# Shaping a nanobody against a nucleotidyl transferase domain

A phenylalanine on a target helix is the landmark of this site, contacted at once by the starting nanobody's framework and two of its binding loops, CDR2 and CDR3. The site also includes other aromatic rings, several acidic side chains and a short strand. The target is a polymerase nucleotidyl transferase domain-containing protein from Actinomycetes.

Target sequence: MHEVVESKRHEVELLCRELSVRRLDVFGSAVGDAFDAESSDLDVLVEFGEAAGVDYFDHYFSLKEGLERIFGRSVDVVTVSSIKNPYFKKDVMRTREALYAA

Starting nanobody: QLQLQESGPGLVKPSETLSLTCTVSGGSVSDSAYYWSWIRQPPGKGLEWIGHINHRGLANYNPSLENRVTISVDTSKNQFSLKLSSVTAADTAVYYCARSDRLRPRRSLGAYRGQGTLVTVSS

Here is the predicted structure of the unmutated complex.
């Protein structure tokens, strides 16, 4: 996990607790050596807890915007259940690195 | 000058698949600045967000619908689409396609949408 991402772990943890996130992982370039600290977008994989089901739309976009404030870059927030391609899903699940777990 | 136009059958039988296409003009579905979204409004109810897709083809869906919904993009036709399987009368609604900004998606979701198309689920 790149230091730009790791250095923000505490801020991410506070946001995730506020928004009822059960688990948040990074994947894609942020896990490998290809991450460009100045320009790379960030890909995160999220699982929300049951309390977030009250208003998923608000929780999802609040998380996205909060992570973008924390990291100063675009963040694509992906849920496991929204990934339809089984080969991509398998690869993401194998390579993800946890940033937060409740 | 951005224009979004929904198209597809206005009547769908129960248990079948609802299929809609949104044709984008004055913009590009490949533009990394935006999400391409589907929303709906059942009769007498508020708007319900169905999901969106980004320029890389990564989608996100409302959990209430995720087992039945697929959103896809066709860059060669500058279109994106909605498929909703196993429909019931509860899926009768006005369906809208929309563009939202990736940086401020909630604020922009309502600003750029099509006219809407009524889809009725009935025998």
């Amino acid at each position: 996990m790149h230091e730009v991402v790791e250095s923000k772990r505490h801020e991410v943890e506070l946001l995730c607790r506020e928004l009822s996130v059960r688990r948040l992982d990074v994947f894609g370039s942020a896990v490998g050596d290809a991450f460009d600290a100045e320009s790379s977008d960030l890909d995160v994989l999220v699982e929300f807890g049951e309390a977030a089901g009250v208003d998923y739309f608000d929780h999802y976009f609040s998380l996205k915007e909060g992570l973008e404030r924390i990291f100063g870059r675009s963040v694509d927030v992906v849920t496991v259940s929204s990934i339809k391609n089984p080969y991509f899903k398998k690869d993401v699940m194998r390579t993800r690195e946890a940033l937060y777990a409740a | 000058q951005l224009q979004l136009q929904e198209s597809g059958p206005g009547l769908v039988k129960p248990s079948e698949t609802l299929s809609l296409t949104c044709t984008v003009s004055g913009g590009s579905v490949s533009d990394s600045a935006y999400y391409w979204s589907w929303i709906r409004q059942p009769p007498g109810k508020g708007l319900e967000w169905i999901g969106h897709i980004n320029h890389r083809g990564l989608a996100n869906y409302n959990p209430s619908l995720e087992n039945r919904v697929t959103i896809s993009v066709d860059t060669s036709k500058n279109q994106f689409s909605l498929k909703l399987s196993s429909v019931t009368a509860a899926d009768t609604a006005v369906y809208y396609c929309a563009r939202s900004d990736r940086l401020r998606p909630r604020r922009s979701l309502g600003a750029y949408r099509g006219q809407g198309t009524l889809v009725t689920v009935s025998s």

All structures and outcomes here are computed, not measured. Residues are numbered sequentially along each chain, without an antibody numbering scheme. Each mutant carries one substitution in the baseline, the best binder so far, and only improvements are carried forward.

## Where CDR2 and CDR3 meet helix and strand

Problem: The binder's Asn54, in CDR2, only grazes target Asp76. In what direction, if any, would Asn54Ser move binding?

Solution: Predicted binding stays about where it is. Serine makes no lasting target contact, and binder Pro105 loses its contact with target Lys64. Asparagine probably contributes little at this stage.

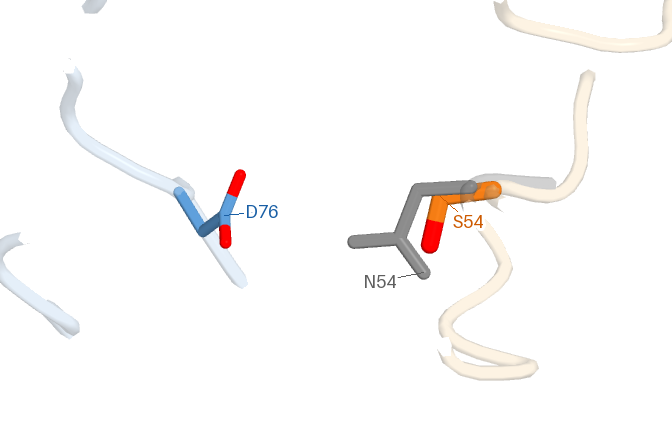
Asn54Ser beside target Asp76, with the old side chain gray, the new one orange and the target residue blue. In every panel, a dashed line is a polar contact in that particular model; the text follows the consensus of the predictions, so the two can differ.

Problem: Arg106, in CDR3, lies against target Phe57, Phe61 and Ser62, hydrogen-bonds to that serine, and forms salt bridges with target Asp58 and Glu65. What consequence does Arg106Asp have for binding?

Solution: Predicted binding becomes weaker. The mutant cannot be placed reliably, so its contacts are unknown, but a carboxylate near two acidic residues would plausibly be repelled.

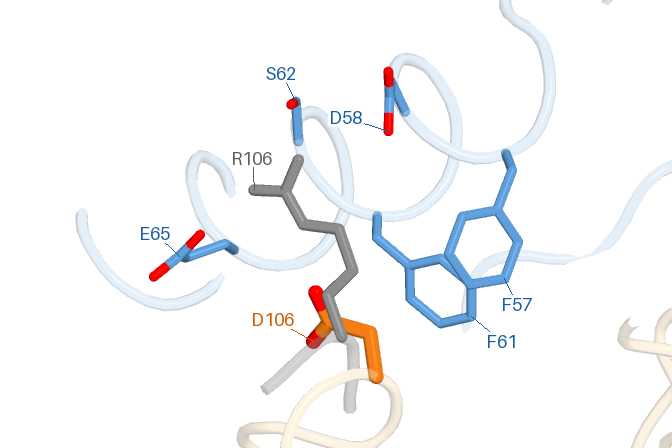
Arg106Asp with target Phe57, Asp58, Phe61, Ser62 and Glu65.

Problem: Pro105, in CDR3, rests on target Phe61 and Lys64. Is it true, as my colleague thinks, that Pro105Ala is predicted to bind more poorly than the baseline?

Solution: No, it is predicted to bind more strongly, and it becomes the baseline. Alanine retains the Phe61 contact, while binder His52 gains a hydrogen bond to target Tyr60. Removing the rigid proline ring may let the loop settle more comfortably.

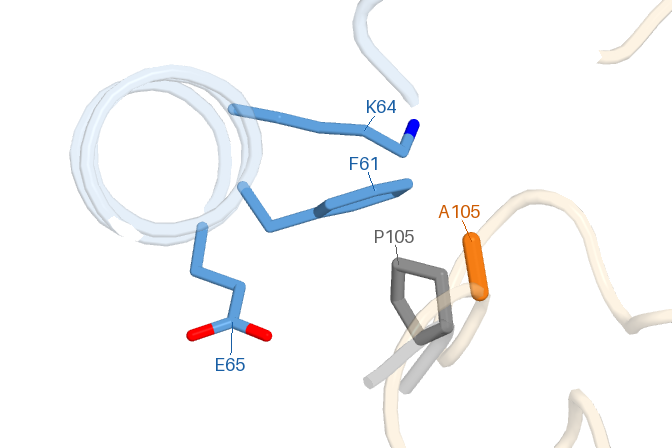
Pro105Ala with target Phe61, Lys64 and Glu65.

Problem: Asn60, in CDR2, presses against target Tyr60 and hydrogen-bonds to it and to the backbone of target Val77 and Thr79. Could you help me understand how Asn60Ala affects recognition?

Solution: Predicted recognition improves greatly, and Ala60 joins Ala105 in the baseline. Alanine still touches target Tyr60. Binder Trp49 gains contact with that ring, binder Leu58 reaches target Val78, and binder Ala59 forms a backbone-to-backbone hydrogen bond with target Thr79. In exchange, Trp49 leaves target Tyr56, and binder Tyr61 loses a backbone bond to target Ser82 and contact with target Lys84. The smaller side chain probably lets CDR2 sit closer to the strand, outweighing the lost bonds.

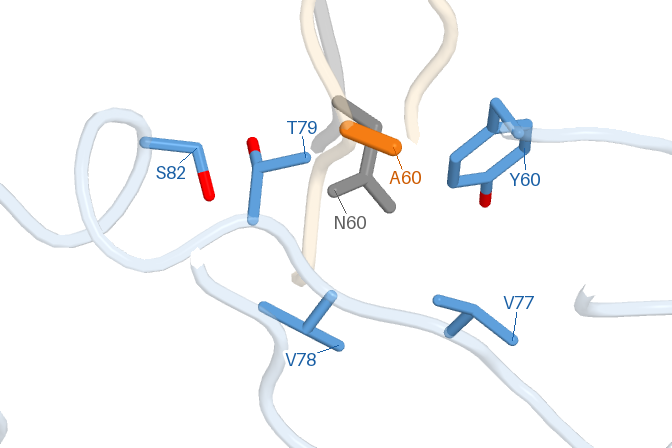
Asn60Ala with target Tyr60, Val77, Val78, Thr79 and Ser82.

Problem: The backbone of Ala59, in CDR2, hydrogen-bonds to target Thr79 and Ser82. Which way, if any, would Ala59Phe move binding?

Solution: Sharply downward, in the prediction. The ring contacts target Ser82 and Ile83, and the backbone of binder Val69 bonds to target Lys84. However, both original bonds disappear, as does binder Tyr61's contact with target Ser81. The bulk probably displaces this stretch of CDR2.

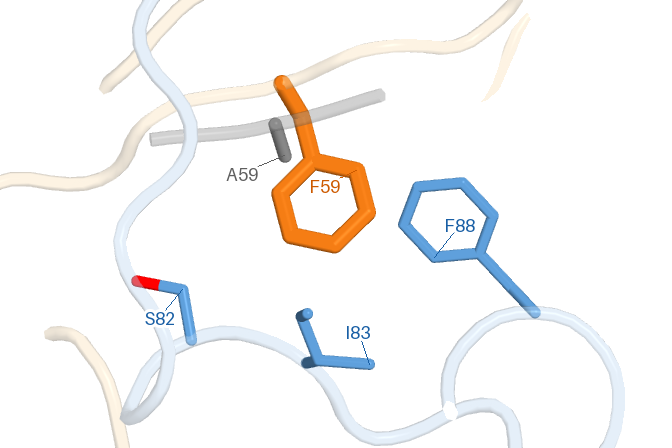
Ala59Phe with target Ser82, Ile83 and Phe88.

## CDR1 and CDR3 at the rim

Problem: Ala33, in CDR1, has no persistent contact with the target. What does Ala33Ser do to binding?

Solution: Predicted binding is essentially unchanged. Serine finds no steady partner either, so its hydroxyl probably adds nothing to the interface.

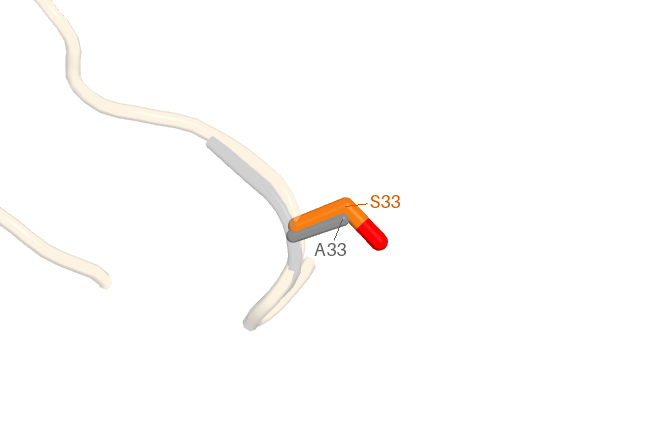
Ala33Ser, with no target residue near enough to be drawn.

Problem: Leu103, in CDR3, brushes target Glu68 and Ser74. My colleague expects Leu103Arg to bind more poorly than the baseline. Do you agree?

Solution: No, predicted binding is comparable. Arginine only skims Ser74, and binder Arg102 loses its hydrogen bond to that serine. The new charge forms no salt bridge with the target, which may explain its lack of effect.

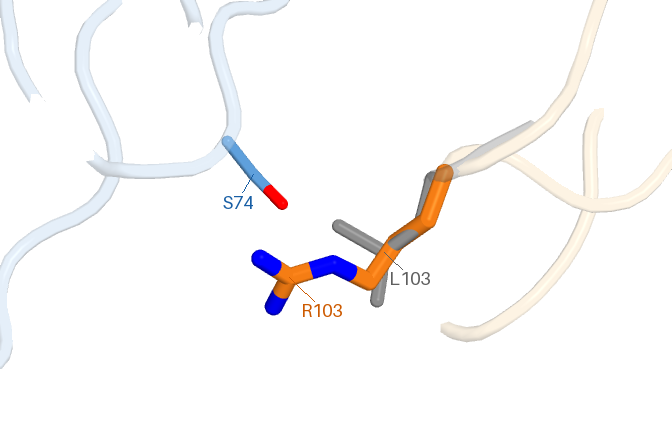
Leu103Arg beside target Ser74.

## The CDR2 face

Problem: Back in CDR2, Ala59 holds target Thr79 and Ser82 through its backbone. How does Ala59Leu affect recognition?

Solution: Modelled recognition suffers badly. Leucine keeps both bonds and leans on Ser82, although binder Tyr61 again loses target Ser81. These contacts hardly explain so large a loss, but leucine and phenylalanine together suggest there is little room here.

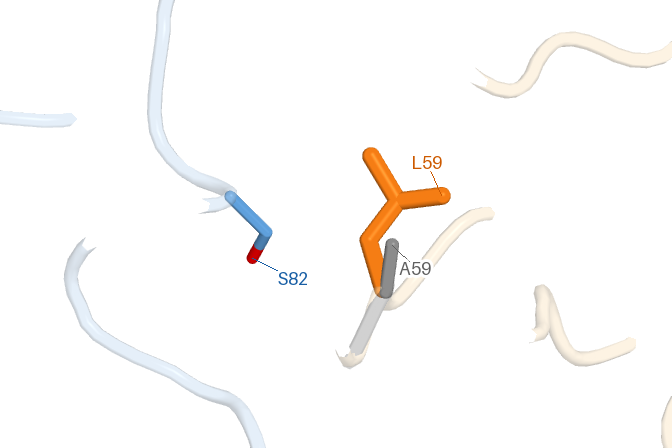
Ala59Leu beside target Ser82.

Problem: Leu58, in CDR2, nestles against target Phe27, Val78 and Phe88. In what direction, if any, would Leu58Met shift binding?

Solution: The predicted shift is downward. Methionine keeps all three partners and also touches target Asp43. Its longer, more flexible chain may fit this hydrophobic patch less neatly than branched leucine.

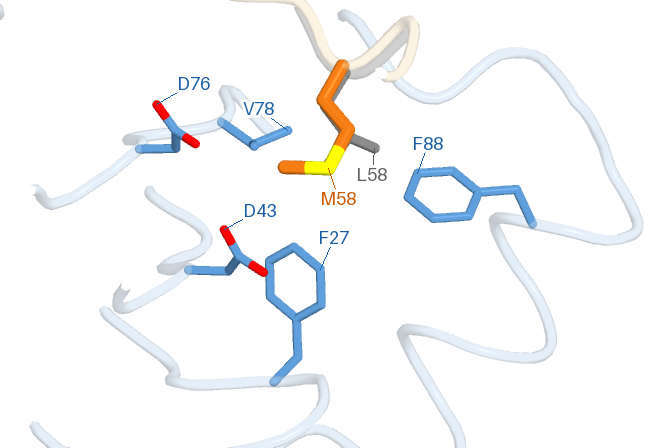
Leu58Met with target Phe27, Asp43, Asp76, Val78 and Phe88.

Problem: His52, in CDR2, sits against target Tyr60 and Phe61 and hydrogen-bonds to the former. What consequence does His52Tyr have?

Solution: Computed binding becomes much weaker. Tyrosine makes the same contacts, but binder Ala59 and Tyr61 lose their backbone bonds to target Thr79, and binder Pro63 leaves target Phe48. Although binder Tyr61 gains contact with target Lys84, the larger ring appears to lever CDR2 off the strand.

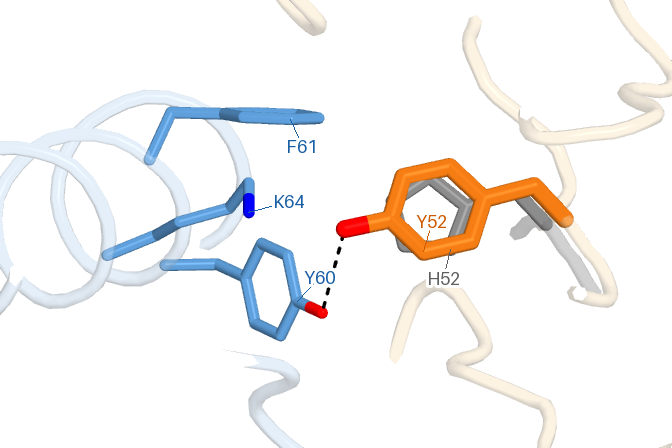
His52Tyr with target Tyr60, Phe61 and Lys64.

Problem: CDR2's Leu58 covers target Phe27, Val78 and Phe88. Would Leu58Trp bind more poorly than the baseline, as my colleague supposes?

Solution: Yes, the prediction agrees. Tryptophan keeps those partners and adds target Asp43, while binder Asn54 loses the hydrogen bond it makes to target Asp76 in the baseline. Like methionine, tryptophan may overreach the hydrophobic patch and crowd its acidic border.

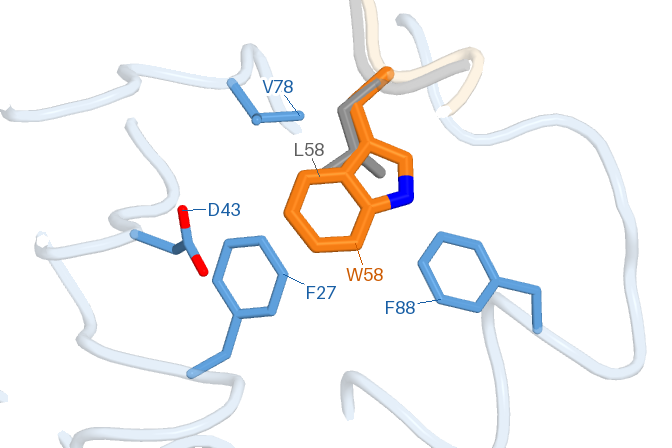
Leu58Trp with target Phe27, Asp43, Val78 and Phe88.

## The aromatic and acidic helix

Problem: CDR3's Arg106 lies across target Phe57 and Phe61, pairs with target Asp58 and Glu65, and hydrogen-bonds to target Ser62. Could you explain the effect of Arg106Leu on recognition?

Solution: Predicted recognition suffers greatly. Leucine retains only the Phe61 contact. A purely hydrophobic side chain apparently cannot replace one that both covers the rings and complements the acids.

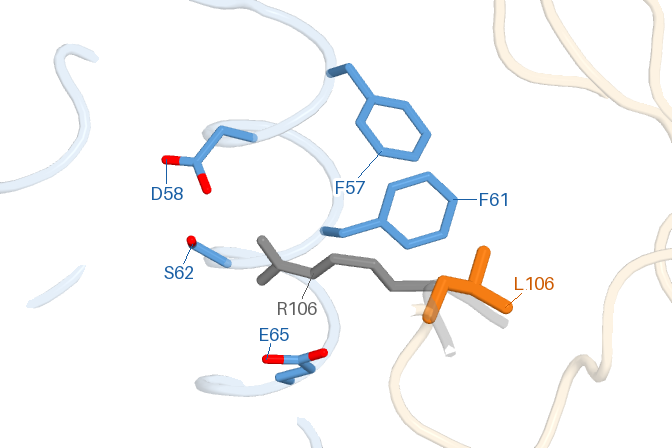
Arg106Leu with target Phe57, Asp58, Phe61, Ser62 and Glu65.

Problem: Starting from that same arginine, with its ring contacts, salt bridges and hydrogen bond, which way, if any, would Arg106His move binding?

Solution: Downward, as modelled. Histidine merely grazes target Phe61 and Glu65. Binder Trp49 and Ala105 lose Phe61, with Ala105 now touching Glu65. Binder Arg107 picks up Phe61 and a salt bridge to target Asp58, perhaps partly compensating for the shorter, mostly neutral histidine.

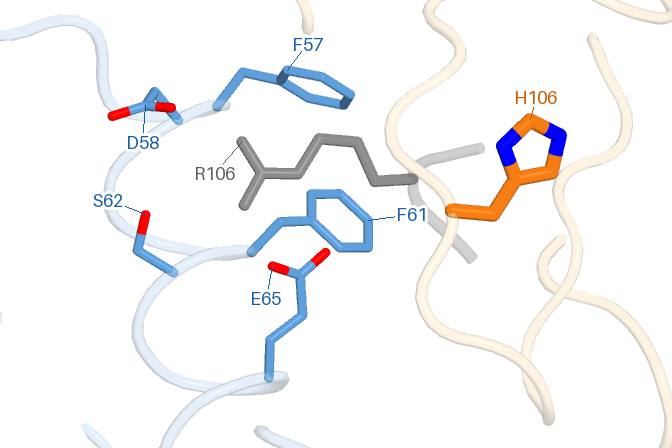
Arg106His with target Phe57, Asp58, Phe61, Ser62 and Glu65.

## Along the target strand

Problem: The binder's Tyr61, in CDR2, rests on target Ser81 and Ser82, and its backbone bonds to target Thr79. What does Tyr61Pro mean for binding?

Solution: Binding is predicted to weaken. Proline scarcely reaches Thr79, binder Ala59 loses its bond to that residue, and binder Leu58 leaves target Val78 and Phe88. Proline lacks an amide hydrogen and restricts the backbone, either of which could disrupt pairing with the strand.

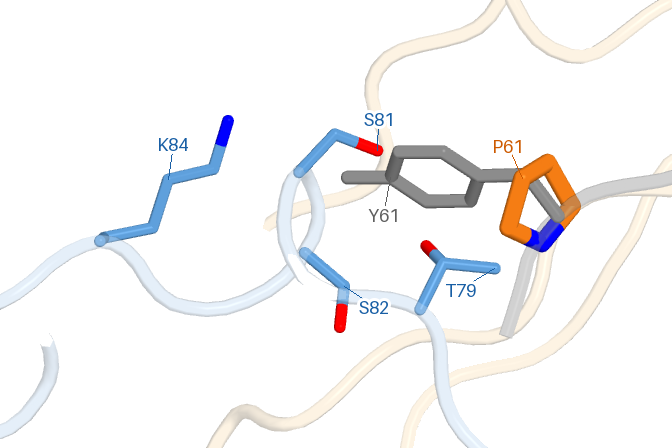
Tyr61Pro with target Thr79, Ser81, Ser82 and Lys84.

Problem: Tyr35, in CDR1, lies along target Lys64 and hydrogen-bonds to both it and target Asp76. I wonder, how does Tyr35Asn affect recognition?

Solution: Computed recognition suffers. Asparagine makes only glancing contact with Lys64, though binder Leu103 settles against target Glu68. Despite being polar, asparagine is probably too short to reach the partners of tyrosine's hydroxyl.

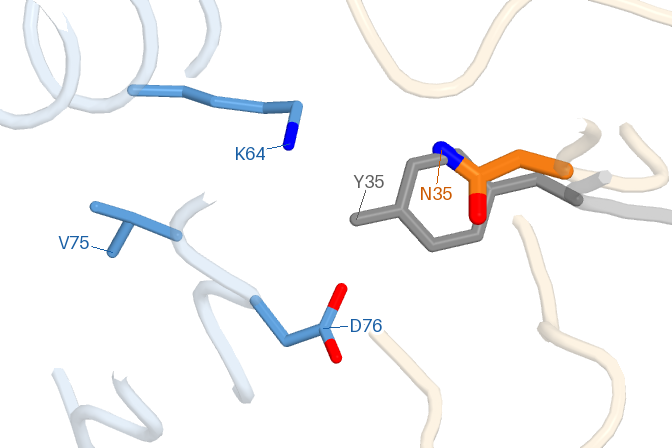
Tyr35Asn with target Lys64, Val75 and Asp76.

Problem: In the current baseline, CDR2's Asn54 hydrogen-bonds to target Asp76. In what direction, if any, would Asn54Asp take binding?

Solution: Predicted binding falls steeply. The hydrogen bond gives way to two neighbouring negative charges, and binder Arg102 loses its bond to target Ser74. Since the side chain hardly changes size, repulsion is the likely cause.

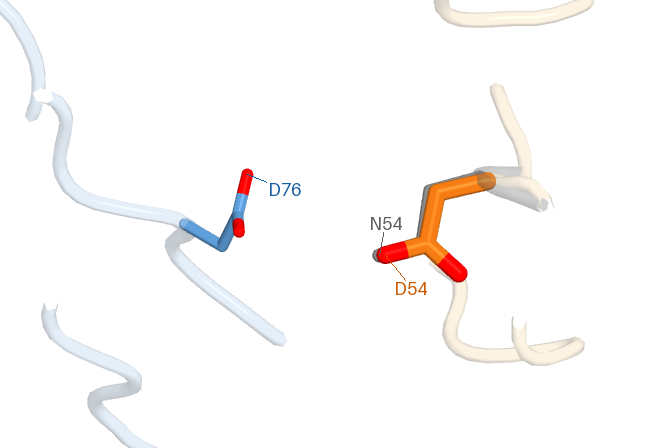
Asn54Asp beside target Asp76.

## Across CDR3 and back to CDR2

Problem: Ala105, in CDR3, touches target Phe61. What consequence does Ala105Trp have for binding?

Solution: Modelled binding becomes far weaker. Tryptophan spreads over target Phe61, Lys64 and Glu65, but binder Arg106 loses its contact with target Phe57 and its bond to target Ser62. The large ring seems to gain its contacts at its neighbour's expense.

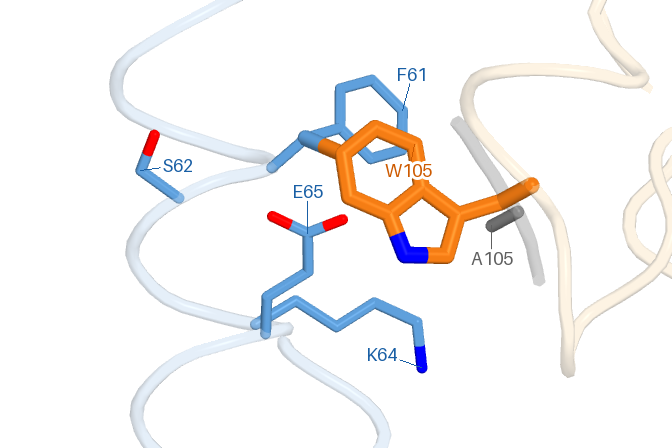
Ala105Trp with target Phe61, Ser62, Lys64 and Glu65.

Problem: Gly110, in CDR3, makes no sustained target contact. What follows for binding from Gly110Leu?

Solution: Predicted binding stays about the same. Leucine also has no regular target partner, so its added bulk probably lies outside the interface.

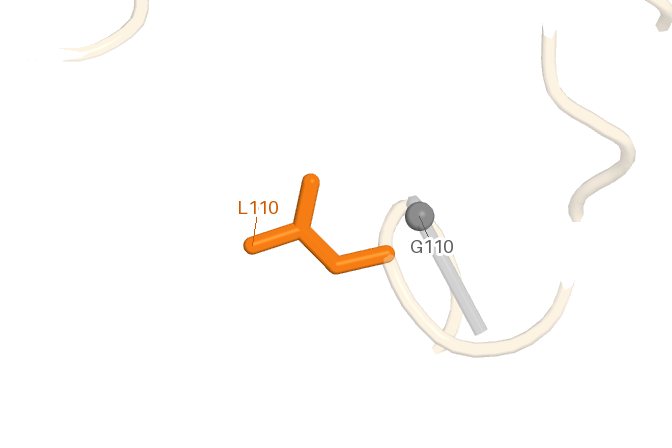
Gly110Leu, with no target residue close enough to be shown.

Problem: The amide of CDR2's Asn54 bonds to target Asp76. My colleague thinks Asn54Gln would bind more poorly than the baseline. What is your opinion?

Solution: The prediction supports your colleague. Glutamine keeps the bond, so the contacts do not explain the loss. Its extra methylene may make the same bond costlier to hold.

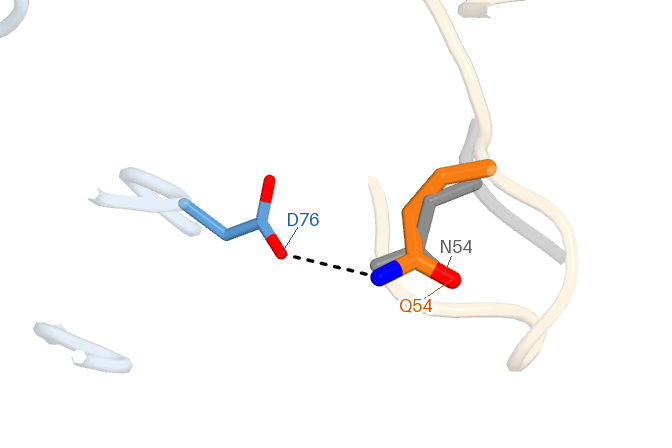
Asn54Gln beside target Asp76.

## The whole interface

The best design in this series carries Pro105Ala and Asn60Ala. It is predicted to bind far better than the starting nanobody, and its interface is modelled with confidence.

Final nanobody: QLQLQESGPGLVKPSETLSLTCTVSGGSVSDSAYYWSWIRQPPGKGLEWIGHINHRGLAAYNPSLENRVTISVDTSKNQFSLKLSSVTAADTAVYYCARSDRLRARRSLGAYRGQGTLVTVSS

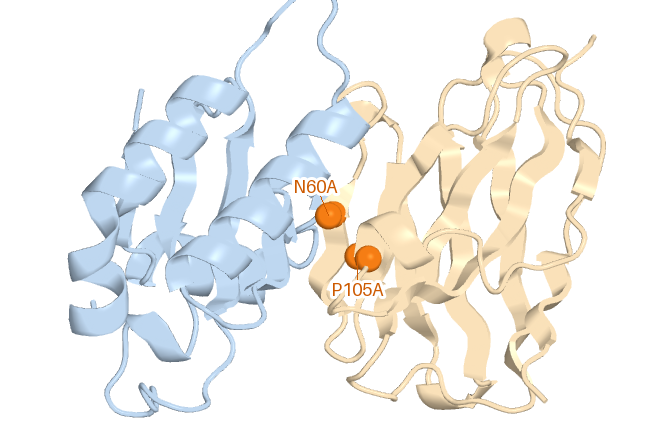
The final complex, with the target pale blue, the binder pale orange and the substituted side chains, Ala60 and Ala105, as orange spheres.

Along the target strand, the predictions favor a close backbone fit, with binder positions 59 and 61 hydrogen-bonded to target Thr79. Alanine suits binder positions 59 and 60, histidine suits 52, and leucine at 58 matches target Phe27, Val78 and Phe88.

On the helix, they favor a small residue at binder position 105 beside arginine at 106, whose long, positively charged side chain serves both rings and acids. Around target Asp76, they favor hydrogen-bond donors of suitable length: binder Tyr35 and Asn54. Binder Arg56 and Arg102 add salt bridges there, and binder Trp49 covers the helix's rings, although no mutant tests these three.

The substitutions tried at binder positions 33, 103 and 110 make little predicted difference. The predictions argue against acidic side chains at 54 or 106, shorter ones at 35 or 106, proline at 61, and longer or bulkier ones at 52, 54, 58, 59 or 105, even when they touch more of the target.